A serine sits on a short helical stretch of the target, flanked by a lysine and a leucine, and offers a partner both its small hydroxyl group and its backbone. The target is the UPF0235 protein KDJ64_02150 from Phyllobacteriaceae, and the partner is an 83-residue minibinder.

Target sequence: MTGMPYDISGDEIRLRIRLSPGARKEAIGGTWADEHDRLHLKAAVRAVPEKGLANKALIALLAKRTGVAKSLITLESGSTSRSKTLILPREAAAGIDMLMRESG

Starting binder: QRRRRRRRVSAADAAEFERMLRDAQNNEDGDETLQELMARLLQRFGPRFDALMREAAPGFLRRQFRRLLRDPEFREIYRRAVQ

Predicted complex (target, then binder):
Amino acid sequence: MTGMPYDISGDEIRLRIRLSPGARKEAIGGTWADEHDRLHLKAAVRAVPEKGLANKALIALLAKRTGVAKSLITLESGSTSRSKTLILPREAAAGIDMLMRESG
Amino acid sequence: QRRRRRRRVSAADAAEFERMLRDAQNNEDGDETLQELMARLLQRFGPRFDALMREAAPGFLRRQFRRLLRDPEFREIYRRAVQ
Repeated sequence: MTGMPYDISGDEIRLRIRLSPGARKEAIGGTWADEHDRLHLKAAVRAVPEKGLANKALIALLAKRTGVAKSLITLESGSTSRSKTLILPREAAAGIDMLMRESG
Repeated sequence: QRRRRRRRVSAADAAEFERMLRDAQNNEDGDETLQELMARLLQRFGPRFDALMREAAPGFLRRQFRRLLRDPEFREIYRRAVQ
């Protein structure tokens, strides 16, 4: 399966994330396929899985690793789910491509 | 009947709104998400927020704001700020 964990539409991308909250170390990279073979970028954050905290940490990690500002990233769906969808500027795609190829 | 929709932004308001957006987007050490930024702008500008978003914000941010409004908690923040 050679899909991408994101879709491009105009000036934005819709990125699928599989998040592991409460992790010992932050990490982002590699992919995970759900039961429908849809690809997700894997991420882990130290923040506990309380509403909002893990999501905020994920946005910060994505911003740092893709080079786009946190205030340009929003959570589209999955606020209480480990499988999340986020909207980023299209310029983030190159950074995401690099992250999905890392050995995590 | 003459229709006058003068909720036009002042130059001072537009400049402050744009500066706040620029500062939030250029702040590498900032901890502010889009939702937090929008809530802060709503608090600062109240009923003037809608006109400022329409006239001074990029289209990408307007679309992101509309996405935030799908969240009922954020919708309540918006409603209270603009009434």

Every structure and every effect on binding described here comes from computation, with nothing measured in an experiment.

The serine is target S71, and the binder's helix 2 rests against it. The binder's helix 1 reaches target L72, while its helix 4 lies across target L72, I87, L88 and P89 and the acidic D11 and E12. Each round makes one or more swaps in the template, the best binder so far.

## Round 1: T33A/F60E/Q64K

Binder T33, in a loop, grazes target K56, K70 and S71. On helix 4, F60 nestles among target D11, E12, L72, L88 and P89, and Q64 hydrogen-bonds to the target backbone. Does T33A/F60E/Q64K outperform the template?

No, it is predicted to underperform, and no reliable bound arrangement emerges. A glutamate beside two target acids may be repelled, but the three swaps cannot be judged separately.

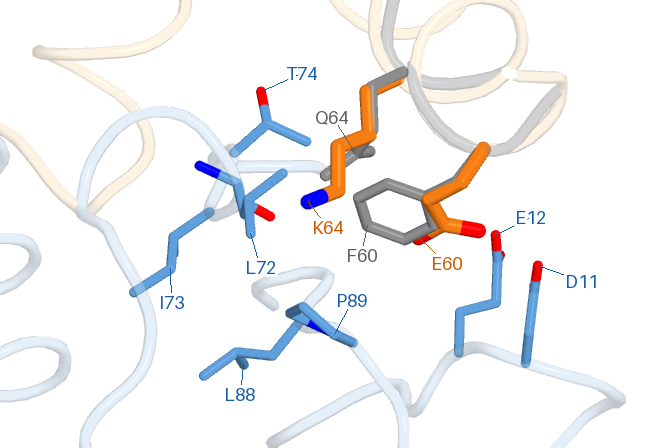
F60E and Q64K are laid onto the earlier pose, old side chains gray and new ones orange, with target residues including D11, E12, L72 and P89 in blue. In every panel, a dashed line is a polar contact in that particular model; a bond that most other predictions lack is treated as absent in the text.

## Round 2: E36D

Binder E36, on helix 2, forms a salt bridge with target K56. Does E36D raise, lower or preserve binding?

It lowers predicted binding and leaves the binder's placement uncertain. Aspartate keeps the charge but is one carbon shorter, so reach probably matters.

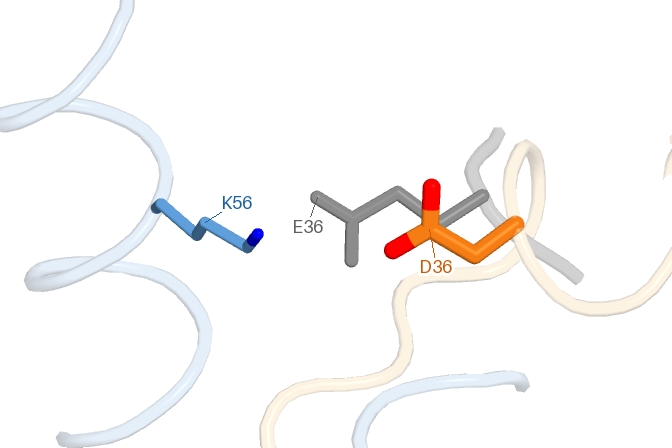
E36D is shown with target K56.

## Round 3: Q64S

Binder Q64 hydrogen-bonds to the backbone of target L72 and I87 and leans on target T74 and I87. Would Q64S bind more weakly than the template, or more strongly?

More weakly, the prediction says, with no dependable docking. Serine is likely too short to reach that backbone. The lysine of round 1 had the length but lacked glutamine's amide, which both donates and accepts hydrogen bonds.

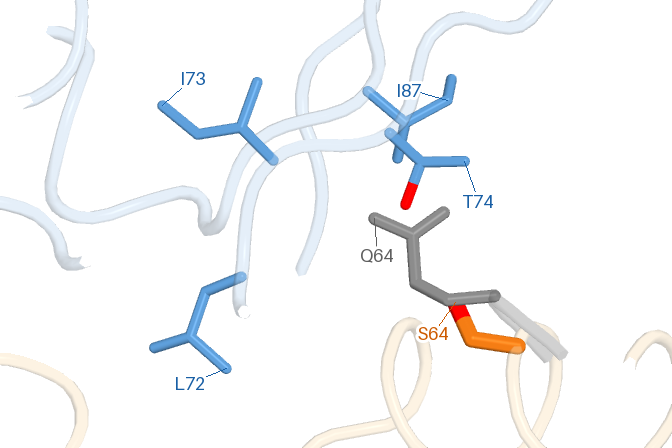
Q64S is shown with target L72, I73, T74 and I87.

## Round 4: L34D

Binder L34, on helix 2, rests on target S71. Does L34D leave binding unchanged?

No, predicted binding goes down, and the complex is poorly defined. Shielding a charge from water is costly and aspartate suits helices poorly, so either effect could contribute.

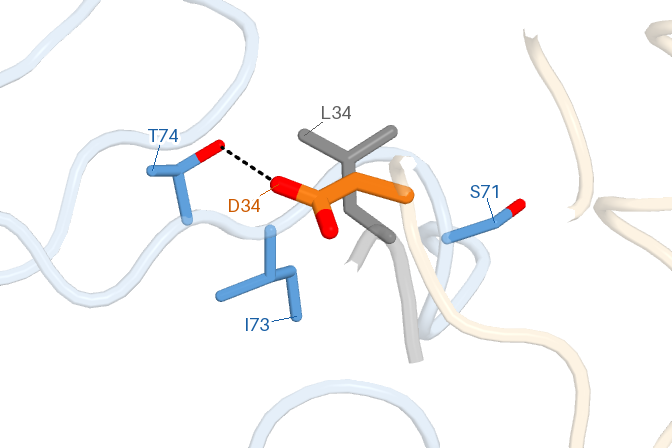
L34D is shown with target S71, I73 and T74.

## Round 5: L34E

The template still has L34 against target S71. What does L34E do to binding?

It impairs modelled binding, again without a trustworthy placement. Glutamate is longer than aspartate and comfortable in helices, which makes their shared charge the likelier problem.

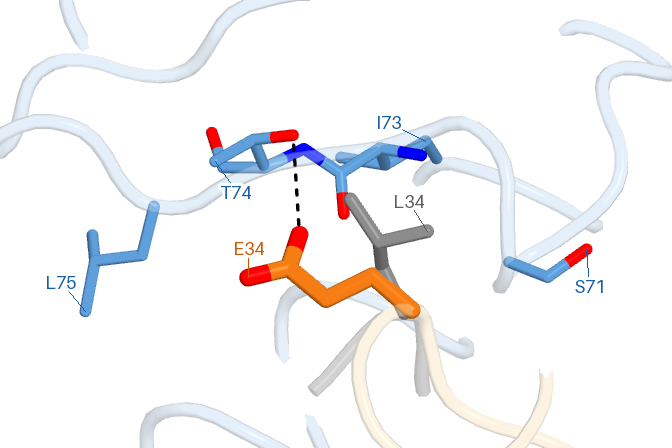
L34E is shown with target S71, I73, T74 and L75.

## Round 6: E28P

Binder E28 lies in the loop after helix 1 and makes no lasting contact with the target. Does E28P raise binding?

It does in the prediction, and the variant becomes the template. P28 only brushes target K70. Proline restricts the backbone, so it may steady a useful loop shape.

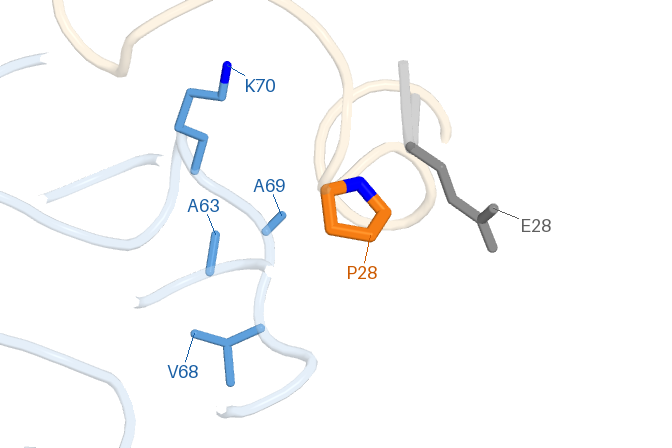
E28P is shown with target A63, V68, A69 and K70.

## Round 7: D29Y/L37T

Binder D29, in the same loop, has no regular target partner, and L37 on helix 2 now just skims target S71. Is it fair to say that D29Y/L37T outperforms the template?

No, predicted performance is on par, and the template stays. Y29 finds no partner either, and T37 skims the same serine, so the interface seems little altered.

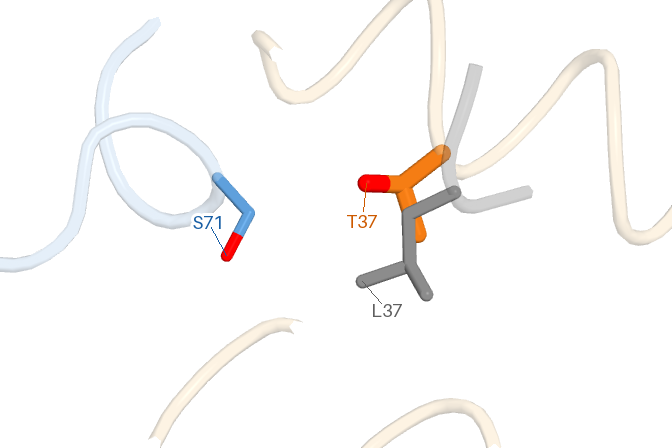
L37T is shown with target S71.

## Round 8: L61N

Binder L61, on helix 4, lightly touches target S71 and L72. Does L61N raise, lower or preserve binding?

It lowers computed binding sharply, and no convincing complex forms. Such light contacts do not explain the loss. The leucine may support the binder's own fold in a way polar asparagine cannot.

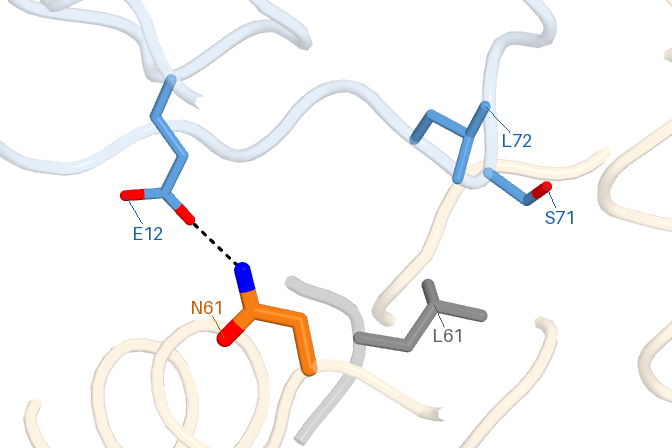
L61N is shown with target E12, S71 and L72.

## Round 9: R67Y

Binder R67, on helix 4, forms a salt bridge with target E12 and lies against target I87. Would R67Y make binding weaker or stronger?

Much weaker, by prediction, with the binding position unresolved. Arginine offers a charged tip on a flexible hydrocarbon stem, and neutral tyrosine probably cannot serve both neighbors.

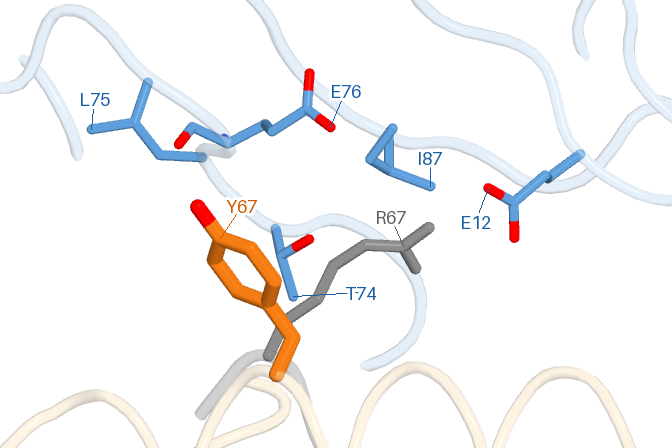
R67Y is laid onto the earlier pose, near target E12, T74, E76 and I87.

## Round 10: Q25A

Binder Q25, on helix 1, sits against target L72. Does Q25A leave binding unchanged?

Yes, predicted binding is about the same, and the swap is not kept. A25 still meets target L72, suggesting that the glutamine's amide adds little.

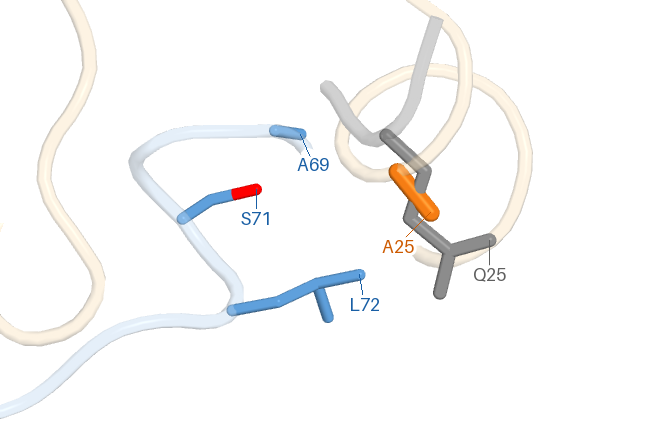
Q25A is shown with target A69, S71 and L72.

## Round 11: Q25L/L34I

In the template, Q25 contacts target L72, and L34 contacts target S71 and T74. What does Q25L/L34I do to binding?

It severely impairs predicted binding, and the binder cannot be placed reliably. Isoleucine branches next to the backbone and may crowd the interface, though the new L25 could also be responsible.

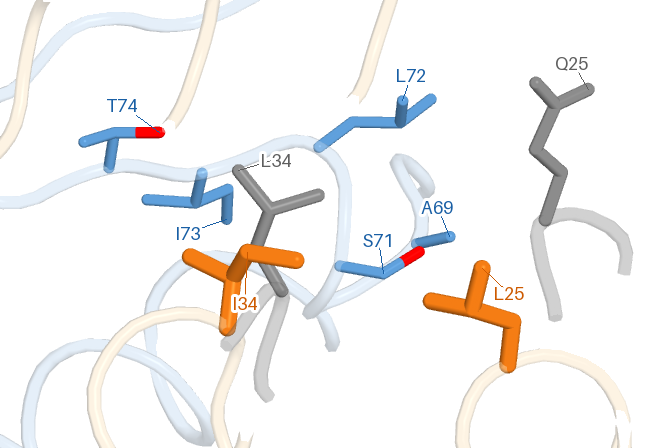
L34I and Q25L are shown with target A69, S71, L72 and T74.

## Round 12: L34V/L69K

Binder L34 presses on target S71 and T74, while L69 on helix 4 has no consistent target contact. Does L34V/L69K raise binding?

It doesn't; computed binding falls steeply, with no credible bound structure. Valine branches as isoleucine does, hinting at a shared cause, but L69K might separately disturb the binder's fold.

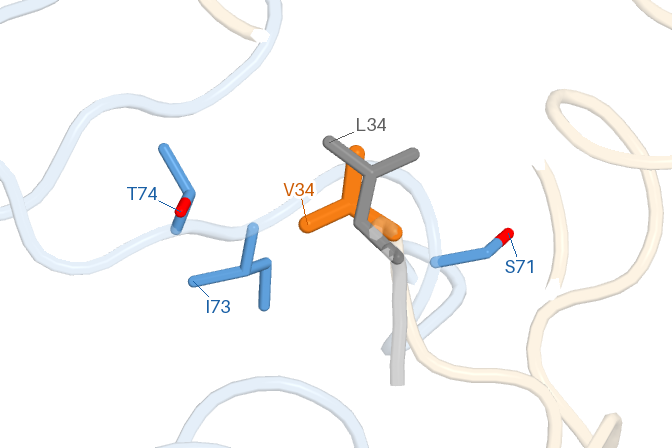
L34V is shown with target S71, I73 and T74.

## Round 13: L34A

Binder L34 remains against target S71 and T74. Does L34A outperform the template?

Yes, by a wide predicted margin, and it becomes the template. A34 stays on target S71, and both the backbone of binder E32 and binder Q64 gain hydrogen bonds to that serine's backbone. Q64 gives up its bond to target L72 and its packing against target T74 and I87. A small, uncharged, helix-friendly side chain plausibly lets the two backbones approach.

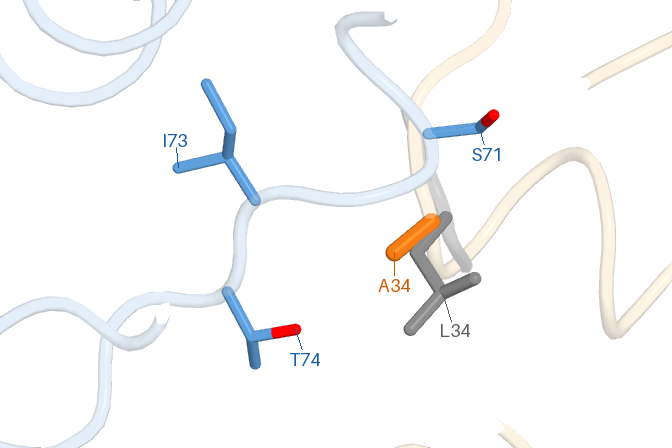
L34A is shown with target S71, I73 and T74.

## Round 14: E18L/Q25A

On the binder's helix 1, E18 has no stable target contact and Q25 rests on target L72. Does E18L/Q25A raise, lower or preserve binding?

It raises predicted binding, and both swaps carry forward. L18 also lacks a target partner, A25 grazes target A69 and L72, and binder D31 gains a backbone hydrogen bond to target K70. Q25A alone was neutral, but on an earlier template, so neither swap can claim the gain.

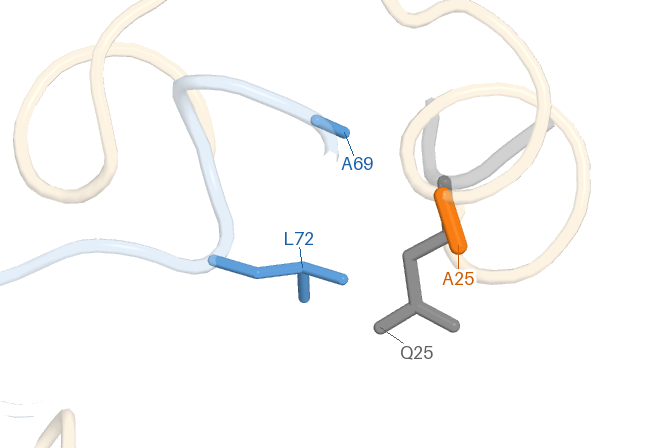
Q25A is shown with target A69 and L72.

## Round 15: L37F/M38F/G59S

Binder L37 lies against target S71, while M38 beside it and G59 on helix 4 make no sustained target contact. Would L37F/M38F/G59S bind more weakly or more strongly?

More strongly, as modelled, and all three join the template. F37 covers target S71, F38 stays off the target, and S59 brushes target D11. Binder Q64 now bonds to the backbone of target I87 and packs against that residue, and binder L68 meets target T74. Binder D31 loses its salt bridge to target K70, and binder R63 its packing against target E12. The helices may have resettled, though no single swap can be credited.

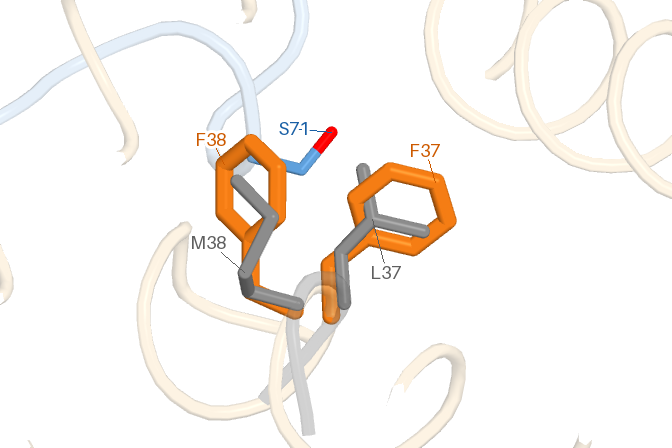
L37F and M38F are shown with target S71.

## Round 16: A34H/L61Y

Binder A34 sits on target S71, and L61 just reaches target L72. Does A34H/L61Y leave binding unchanged?

No, predicted binding drops greatly. H34 contacts target S71 and T74 and bonds to the backbone of target I73, while Y61 presses on target L72. Binder D31 regains its salt bridge, but Q64 shifts from target T74 and I87 toward S71 and L72. The added bulk may wedge helix 4 out of place despite the new contacts.

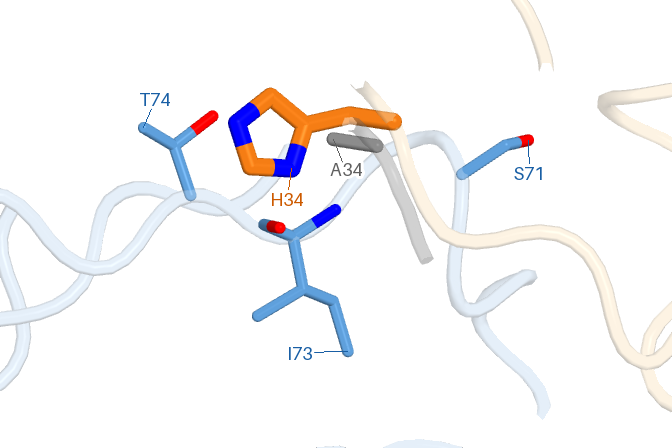
A34H is shown with target S71, I73 and T74.

## Round 17: N27M/R63N/R70K

Binder loop residue N27 grazes target A69. On helix 4, R63 forms salt bridges with target D11 and E12, and R70 skims target E76. What does N27M/R63N/R70K do to binding?

It greatly impairs computed binding. M27 still grazes target A69, N63 hardly reaches target E12, and K70 has no steady partner. Binder S59 bonds to target D11 and binder R67 pairs with target E76, but Q64 loses its bond to target I87. The missing R63 salt bridges are a plausible cause, though not isolated here.

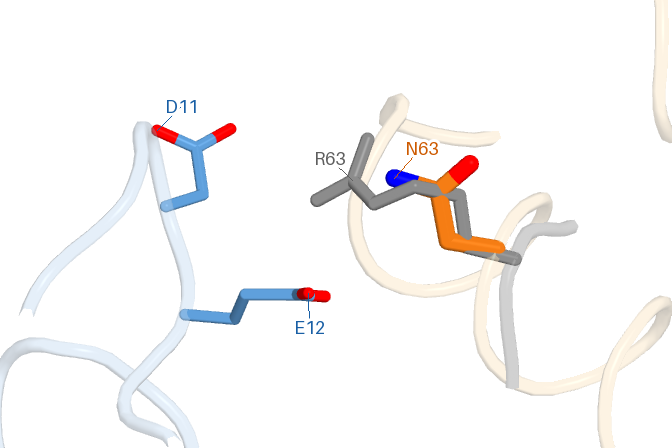
R63N is shown with target D11 and E12.

## Round 18: R63I

The template retains R63, paired with target D11 and E12. Does R63I raise binding?

It doesn't; predicted binding is far lower, and the docking becomes unreliable. Isoleucine cannot pair with acids. Together with the asparagine variant, this suggests that the position needs a long, positive side chain.

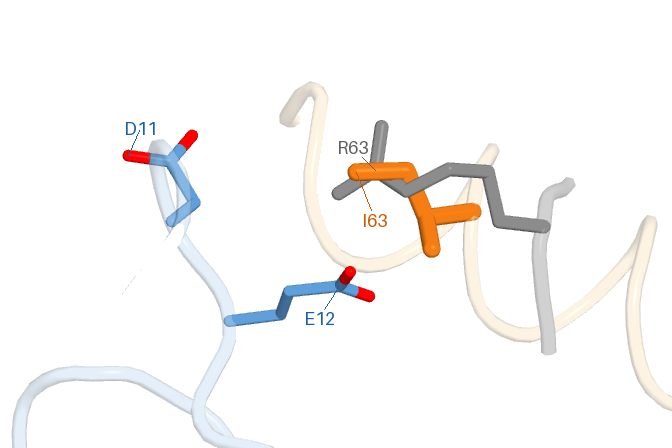
R63I is shown with target D11 and E12.

## What this target wants

The best design comes from round 15. It carries E18L/Q25A/E28P/L34A/L37F/M38F/G59S, has a confidently modelled interface, and is predicted to bind far better than the start.

Final binder: QRRRRRRRVSAADAAEFLRMLRDAANNPDGDETAQEFFARLLQRFGPRFDALMREAAPSFLRRQFRRLLRDPEFREIYRRAVQ

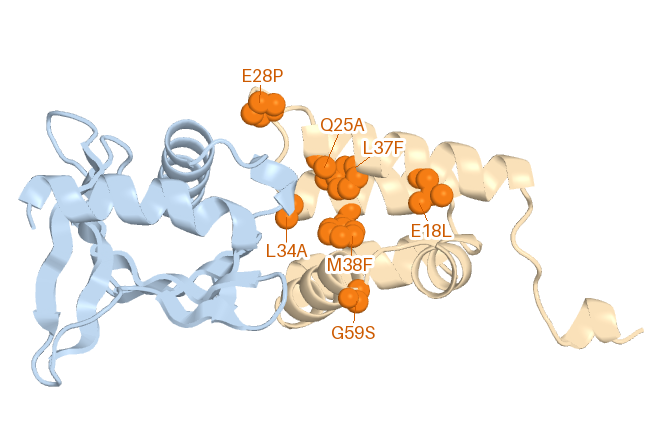
The whole final complex shows the target in pale blue and the binder in pale orange, with side chains that differ from the start as orange spheres.

On the binder's helix 4, the predictions favor arginines at 63 and 67 facing the acidic patch of target D11 and E12, and glutamine at 64 reaching the backbone of target L72 and I87. They also favor keeping leucine at 61 and, less certainly, the ring of F60 against target L72, L88 and P89.

On helix 2, they favor glutamate at 36, long enough to reach target K56, and above all a small alanine at 34, with the backbone of binder E32 bonding to target S71. Proline is favored at loop position 28, while the swaps at 18, 25, 37, 38 and 59 show gains only in groups.

The predictions argue against acids at binder position 34, and probably against branched or bulky residues there. They also discourage shortening 36 or 64, putting a small polar residue at 61, and removing the positive charge at 63 or 67.